Q: What surface of the target does the binder cover?

A: The target is 3-dehydroquinate dehydratase from a Marinimicrobia bacterium. The binder, a nanobody, covers a patch of helix ends and loops where the two ends of the target chain meet. Every structure and binding verdict here is predicted, not measured.

Q: The target reads: MNILVLHGPNLNLIGVRSAQVGERVTLDKIDRSLRAKARELDVTLKNLQTHDVTKAITFLQRNRKWAHGLLFTPGPWAKSRYDILDTLELIDISTVEIHLTSEFSVGDYAKGSIFKKAAVSVKKGHPLQVYQEALTKLNEHLSSASSK

The starting nanobody reads: QVQLQESGGGLVQPGGSLRLSCAASGFKYIPRAMGWFRQAPGKEREFVAASTSNGRRINYADSVKGRFTISTDNAKNTVYLQMNSLNSGDTAVYYCAASLEFPDRLSDASEYSYWGQGTQVTVSS

Backbone model:
């Protein structure tokens, strides 16, 4: 199973904010934890973190045939990026939308997210746990009932 | 082994209705799209209808638009074709097809890697 991981703005700096909660969480820790879960589930990942909407759209479009699903942490894109929403709709990609708890996020981007209707699930949680839960949910959603 | 099994074909009078089913088995993942093609004797295979698994993209051949309806049941890995107002031009073997990859063009047979054996539909007075 082939899954895209798209991290939106500022997730690369989660370590700055998370130091205040007594456990330093970095994007590298998140990605390593997610890769460990992916190996357990026999899932192949392709990852992008970017602030550039054009790079995000290109990543989605170029991988539309390879990918079965998407783990998407939009951050502030959830408030206004209809161009990304249109891309998700056009490529028909099953998406779990991911948000972080207030200790790890500058704003509350889950509330009023434009991506909610396009997502098969919306998960909000601790960064070292929520990605594993999201991958598990997405893998279950995409697995065929007839595959015994 | 991946298999597509069509059912629901048969003999029907003009103006009648049939419902075709195609059950997919042995797939590890839900197909990205499933569809129907048909071939009459001595003619090239032609597109009838196709849908993505999430139902967001659906396409019909112009000759069946308004008369045929495609639907999917992902829990059963099954695609259906409801055929209403049948006429003699609909007489053909109907083939189910599936794609594991995103199809750029739902109507293009080359997008589909998996094919059923076909079910005969005959419209005769």
């Amino acid at each position: 199973m082939n899954i895209l991981v798209l991290h939106g703005p500022n997730l690369n700096l989660i370590g700055v904010r998370s130091a205040q909660v007594g456990e330093r969480v970095t994007l590298d820790k998140i990605d390593r934890s997610l890769r460990a879960k992916a190996r357990e589930l026999d899932v192949t990942l392709k990852n992008l973190q970017t602030h550039d909407v054009t790079k995000a759209i290109t990543f989605l479009q170029r991988n539309r045939k390879w990918a079965h699903g998407l783990l998407f942490t939009p951050g502030p894109w959830a408030k206004s990026r209809y161009d990304i929403l249109d891309t998700l709709e056009l490529i028909d990609i099953s998406t779990v939308e991911i948000h972080l708890t207030s200790e790890f996020s500058v704003g509350d981007y889950a509330k009023g997210s434009i991506f909610k209707k396009a997502a098969v699930s919306v998960k909000k949680g601790h960064p070292l746990q929520v990605y594993q839960e999201a991958l598990t949910k997405l893998n279950e959603h995409l697995s065929s009932a007839s595959s015994k | 082994q991946v298999q597509l099994q069509e059912s629901g074909g048969g003999l029907v009078q003009p103006g009648g209705s049939l419902r075709l089913s195609c059950a997919a088995s042995g797939f590890k993942y839900i197909p990205r799209a499933m569809g129907w093609f048909r071939q009459a004797p001595g003619k090239e295979r032609e597109f009838v209808a196709a849908s993505t698994s999430n139902g967001r993209r659906i396409n019909y051949a112009d000759s069946v638009k308004g008369r045929f309806t495609i639907s999917t049941d992902n829990a059963k890995n099954t695609v259906y074709l409801q055929m209403n107002s049948l006429n003699s031009g609909d007489t053909a073997v109907y083939y189910c097809a599936a794609s594991l990859e995103f199809p750029d063009r739902l109507s293009d047979a080359s997008e589909y890697s998996y094919w059923g054996q076909g079910t005969q539909v005959t419209v005769s007075s």

Numbering is sequential along each chain. Changes are always in the binder, and the residues they touch are the target's. Round 1 is R32N/L100Q/E111L. R32 hydrogen-bonds to the backbone of R64, A67, I91 and D92, L100 grazes H68, and E111 pairs with K65. Is this predicted to hurt or help binding?

A: It hurts badly, leaving no reliable pose. Asparagine probably cannot span R32's backbone partners, and leucine cannot form a salt bridge, but the effects are inseparable.

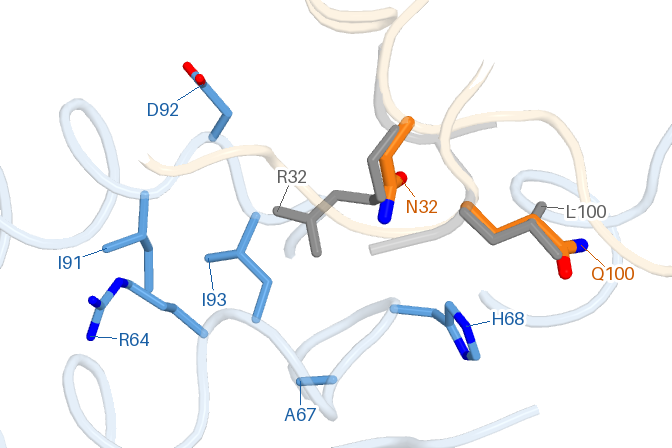
R32N and L100Q on the earlier pose near target R64, H68 and D92, with old side chains gray, new ones orange and target residues blue. These views use one predicted model apiece and draw its polar contacts as dashes; the discussion ignores those that don't recur across predictions.

Q: Round 2 is F27V/Y29F/F102G. F27's backbone bonds to S144. Y29 bonds to M1's backbone and rests against M1 and H68. F102 contacts R64, K65, I91 and D92. Is predicted binding weaker than for the parent sequence, the best so far?

A: Yes, far weaker, with no convincing placement. Losing two rings and a hydroxyl may strip away too much.

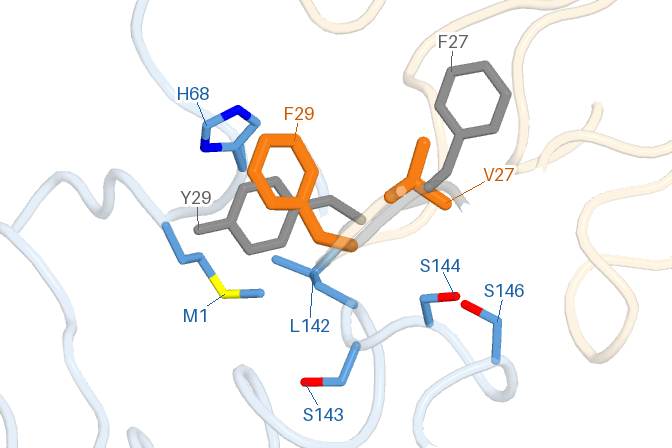
Y29F and F27V near target M1, H68 and S144.

Q: Round 3 is G26L, where the glycine just brushes S146. Is it a predicted improvement?

A: No, a large step backward, with no settled pose. So little contact cannot explain that; CDR1 may need glycine's backbone freedom.

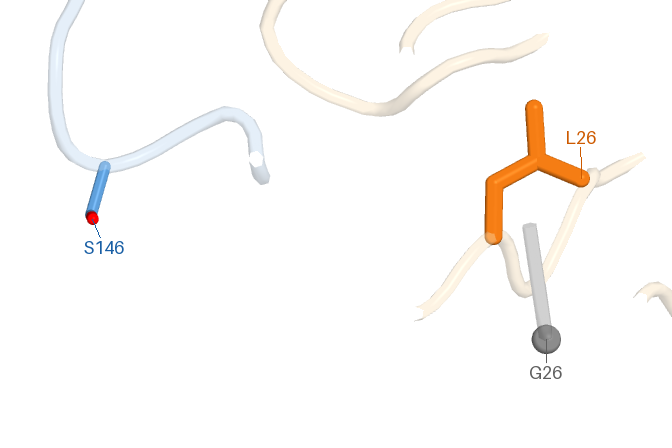
G26L near target S146.

Q: Round 4 is R32Y/L100F/F102L/P103I. It replaces the backbone-binding arginine, the ring against R64 and I91, and light contacts with H68 and K65. What is the expected effect?

A: It hurts greatly, and the complex becomes uncertain. Tyrosine is unlikely to reproduce arginine's several hydrogen bonds, though any of these changes could contribute.

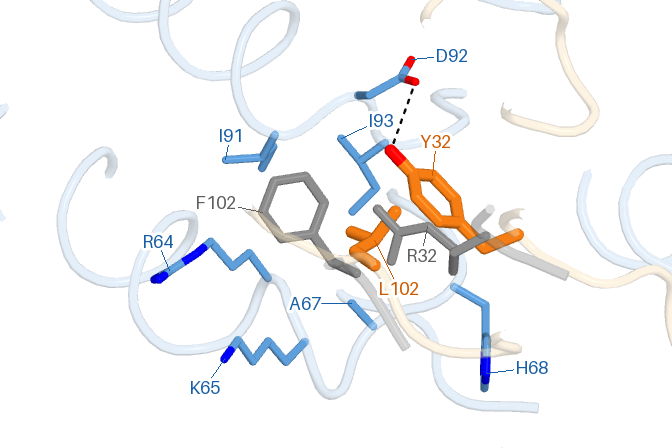
F102L and R32Y near target R64, I91 and D92.

Q: Round 5 is F27H. F27 bonds to S144 through its backbone. Does the variant bind less well in the prediction?

A: Yes, much less well, without a dependable pose. Histidine could make the same bond, so perhaps the phenyl ring supports CDR1's shape.

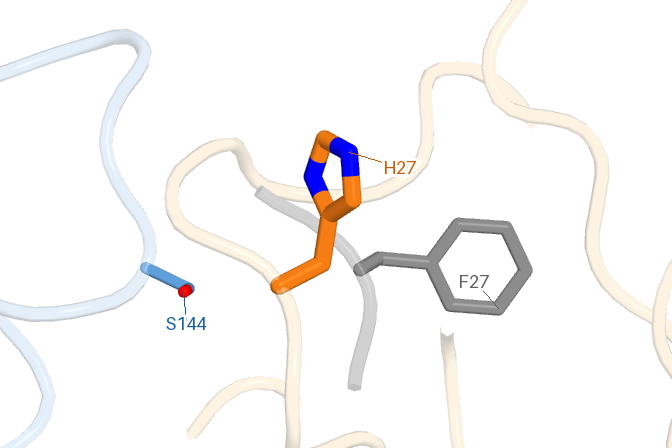
F27H near target S144.

Q: Round 6 is N54I, in CDR2, where N54 lies against D92. Is an improvement predicted?

A: Yes, and this becomes the parent sequence. I54 contacts D92 and I93, and its backbone bonds to D92, while binder R56 gains a salt bridge to D92. The added packing may settle the loop in this setting.

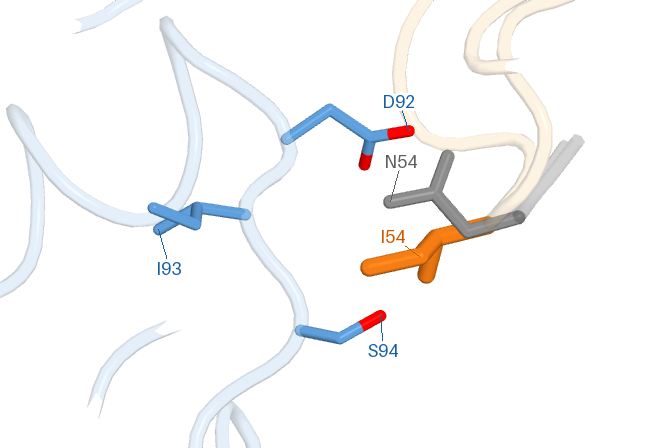
N54I near target D92, I93 and S94.

Q: Round 7 is Y29I/T52N/G55V/D104L. Y29 rests on M1 and H68, T52 bonds to D92, G55 skims D92, and D104 pairs with R64 and K65. Does modelled binding gain or suffer?

A: It suffers heavily, with no trustworthy pose. Removing the acid that faces two positive charges is one plausible cause.

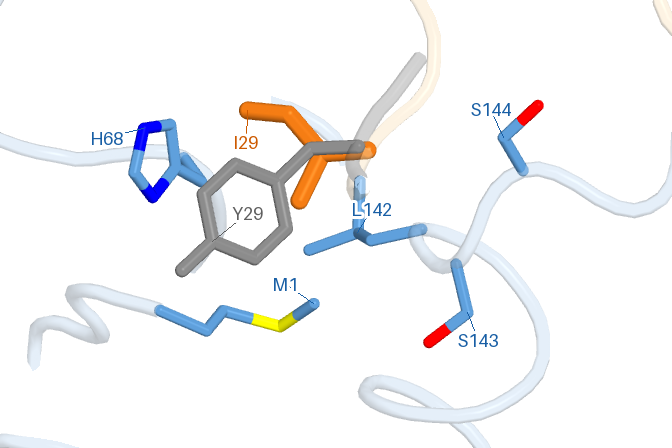
Y29I on the earlier pose near target M1 and H68.

Q: Round 8 is F27L/G55D/R56H/F102L. F27 bonds to S144, G55 borders D92, R56 contacts L88, E89, D92 and A118, and F102 meets R64, K65 and I91. Is weaker binding expected?

A: Yes, far weaker, and no clear pose emerges. An aspartate beside D92 could be repelled, but F27 is also gone.

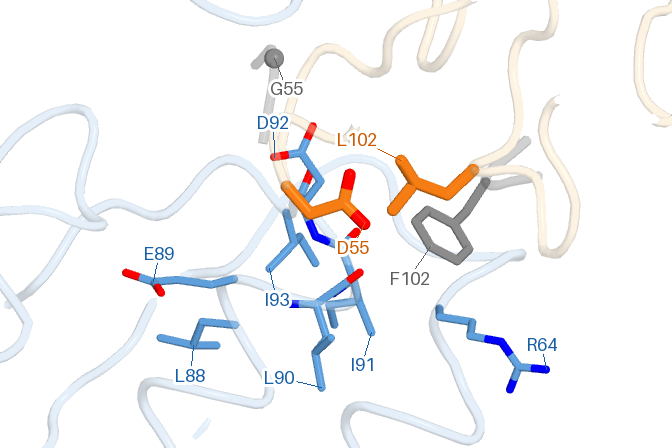
F102L and G55D on the earlier pose near target R64, I91 and D92.

Q: Round 9 is R56F. R56 forms a salt bridge with D92, lies against E89 and bonds to the backbone of L88 and A118. Is this a predicted advance?

A: Yes, and it is carried forward. F56 lies against E89, D92 and A118, and the backbones of binder S53, G55 and F56 now bond to D92. Binder E111 loses its pairing with K65. The ring may seat the loop so that backbone bonds more than replace the arginine's charge.

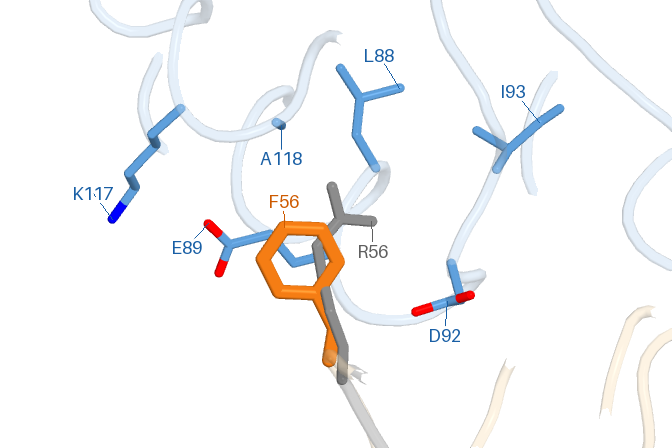
R56F near target E89, D92 and A118.

Q: Round 10 is R57I, where R57 only grazes L90 and D92. Should that hurt or help predicted binding?

A: Neither, so the parent sequence stays. I57 packs against L90, a reasonable hydrophobic match that apparently adds little here.

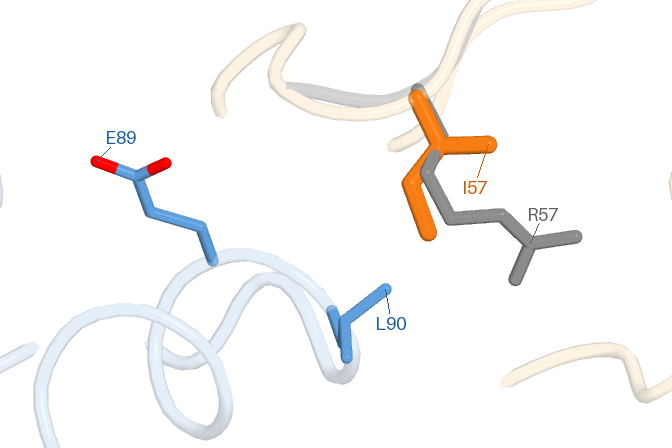
R57I near target E89 and L90.

Q: Round 11 is F27Y/S53I/R57S/F102D. The backbones of F27 and S53 bond to S144 and D92, R57 skims L90 and D92, and F102 contacts R64, K65, L90 and I91. Does computed binding fall?

A: Yes, steeply, with no reliable placement. Aspartate probably suits L90 and I91 poorly, although the other changes cloud the cause.

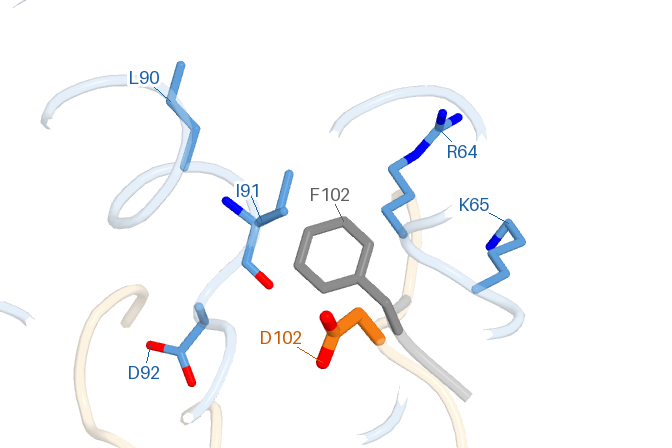
F102D on the earlier pose near target R64, L90 and I91.

Q: Round 12 is I54Q/R57I/F102Y. I54 touches D92 and I93, R57 brushes L90, and F102 sits against R64, L90 and I91. Is it predicted to improve on the parent sequence?

A: No, it is roughly equal and is not kept. Q54 bonds to S94, I57 meets L90, and Y102 bonds to L90's backbone. Those gains may be offset because binder R32 loses its bond to D92 and binder D104 its pairing with R64.

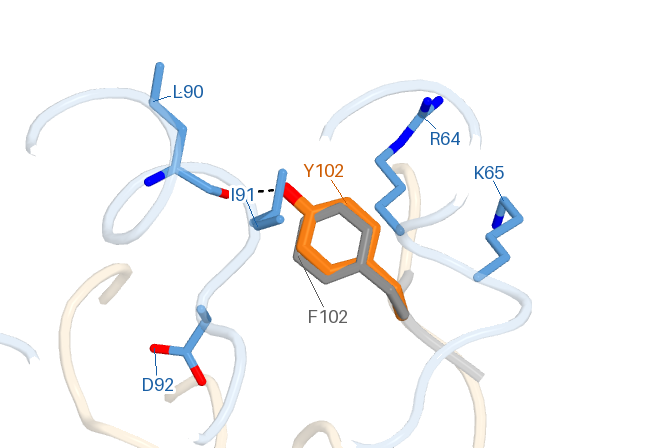
F102Y near target R64, K65 and L90.

Q: Round 13 is F27R/S53R/I54V. F27 bonds to S144, while S53 and I54 bond to D92 and I54 also touches I93. Is it expected to help or hurt?

A: It hurts severely, and the pose shifts. R53 reaches H141 and L142, and V54 touches S94, but R27 and binder K28 lose their backbone bonds to S144, and binder Y29 leaves M1. The new contacts seem not to repay the disruption of CDR1.

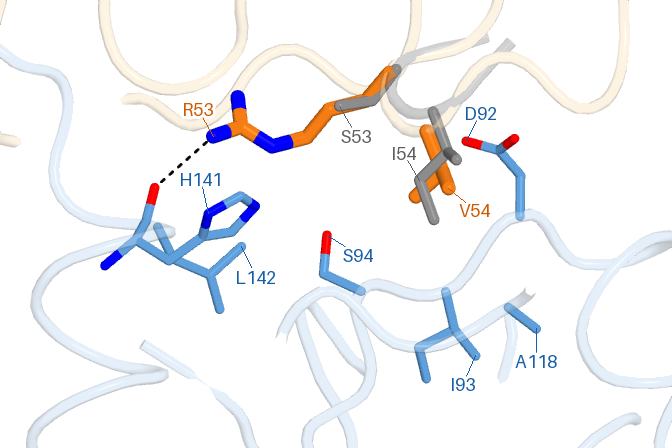
I54V and S53R near target D92, H141 and L142.

Q: Round 14 is F27I/Y29F/R32A/I54L. The old residues engage, in order, S144, M1 and H68, the backbone around R64 and I91, and D92 and I93. Does the prediction show poorer binding?

A: Yes, much poorer, with no credible pose. Losing R32's and Y29's hydrogen-bonding groups could compound the loss of F27.

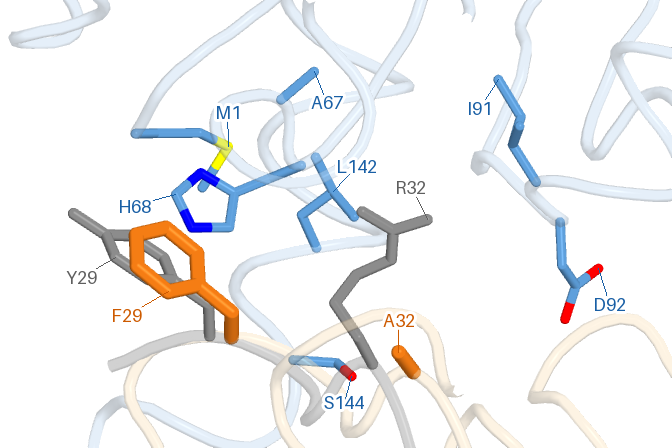
Y29F and R32A near target M1, A67 and I91.

Q: Round 15 is F27Y/Y29P/I30Y. F27 bonds to S144, Y29 engages M1 and H68, and I30 holds L142 by packing and a backbone bond. Is this a computed improvement?

A: No, a major setback. Y27 still bonds to S144, P29 touches M1 and H68, and Y30 holds L142. However, the bond to M1 disappears, as does binder K28's to S144, suggesting CDR1 fits less precisely.

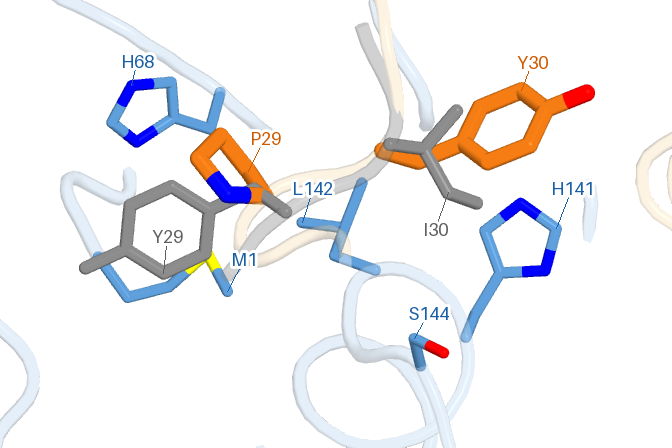
I30Y and Y29P near target M1, H68 and L142.

Q: Round 16 is T52G/I54Q/F102Y/P103V. T52 and I54 bond to D92, I54 also touches I93, F102 contacts R64, L90 and I91, and P103 brushes K65. Does it hurt or help in the model?

A: It helps predicted binding, and all four changes are kept. Q54 bonds to S94 and Y102 to L90's backbone, while G52 and V103 make little or no contact. Binder R57 gains a backbone bond to D92, and binder Y29 switches its bond from M1 to H68. Since I54Q and F102Y gave no gain in round 12, T52G or P103V may let the loops settle better, but neither is isolated.

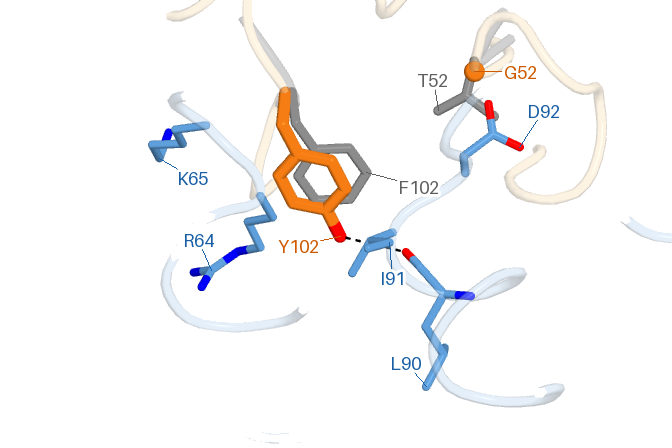
F102Y and T52G near target R64, L90 and D92.

Q: Round 17 is Q54N/R57I/E101P. Q54 engages D92, I93 and S94, R57 contacts L90 and D92, and E101 grazes K65. Is binding predicted to weaken?

A: No, it strengthens, giving a new parent sequence. N54, the original residue, bonds to S94 and D92's backbone, and I57 packs against L90 and D92. Binder Y29 regains its bond to M1. P101 hardly touches K65 but might stiffen CDR3. The credit cannot be divided.

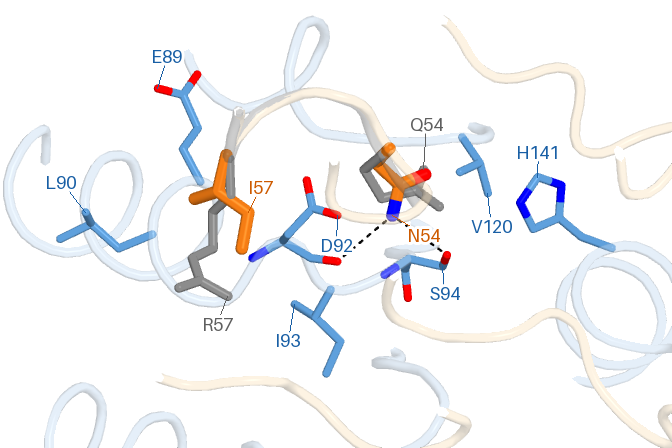
Q54N and R57I near target L90, D92 and S94.

Q: Round 18 is Y29E. Y29 rests against M1 and H68 and bonds to M1's backbone. Is an improvement expected?

A: No, a step backward. E29 touches both residues but loses the hydrogen bond, so tyrosine's ring and hydroxyl probably fit better.

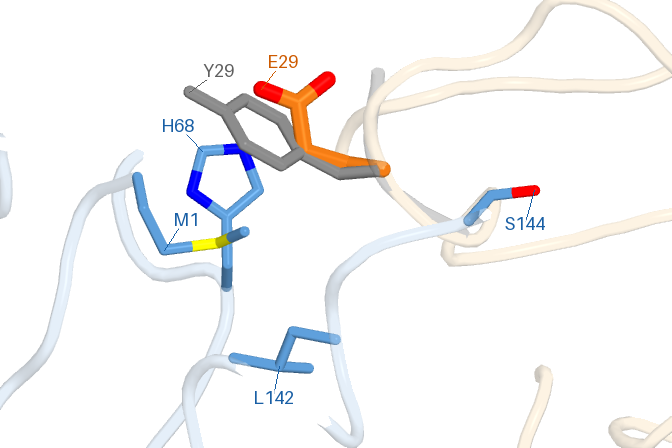
Y29E near target M1 and H68.

Q: Which design is best overall?

A: The one from round 17, predicted to bind far better than the start, with a confident interface. It carries T52G/R56F/R57I/E101P/F102Y/P103V and reads: QVQLQESGGGLVQPGGSLRLSCAASGFKYIPRAMGWFRQAPGKEREFVAASGSNGFIINYADSVKGRFTISTDNAKNTVYLQMNSLNSGDTAVYYCAASLPYVDRLSDASEYSYWGQGTQVTVSS

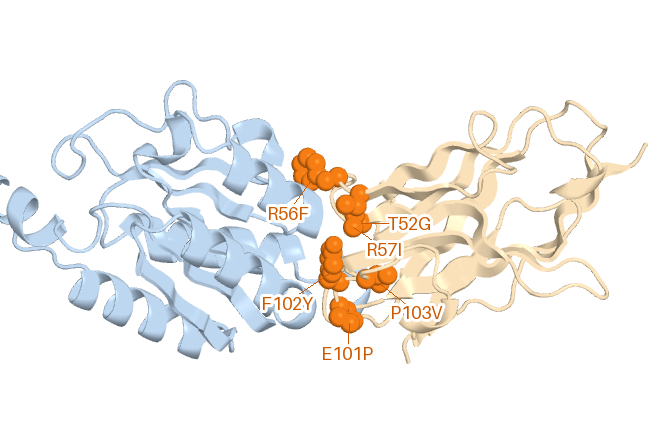
The final complex, with the target pale blue, the binder pale orange and side chains that differ from the start as orange spheres.

Q: What does this target want from a binder?

A: The predictions favor a CDR1 that keeps G26 and F27, runs its backbone along target L142 and S144, and sets Y29 against M1 and H68. They also favor keeping binder R32 for its bonds to target backbone, though it is never changed alone.

In CDR2, they favor backbone bonds from positions 53 to 56 around target D92, with phenylalanine at 56 against E89 and A118. Position 54 depends on its neighbors: isoleucine helps early, while later designs use an amide to reach S94. Isoleucine at 57 suits L90 but is neutral alone.

In CDR3, they favor an aromatic ring at 102 against target R64 and I91, with binder D104 and E111 facing the positive R64 and K65 patch.

They disfavor enlarging G26, replacing F27 or putting an acid at 29. With less certainty, because other changes come along, they also disfavor a non-aromatic residue at 102 and the removal of R32 or D104.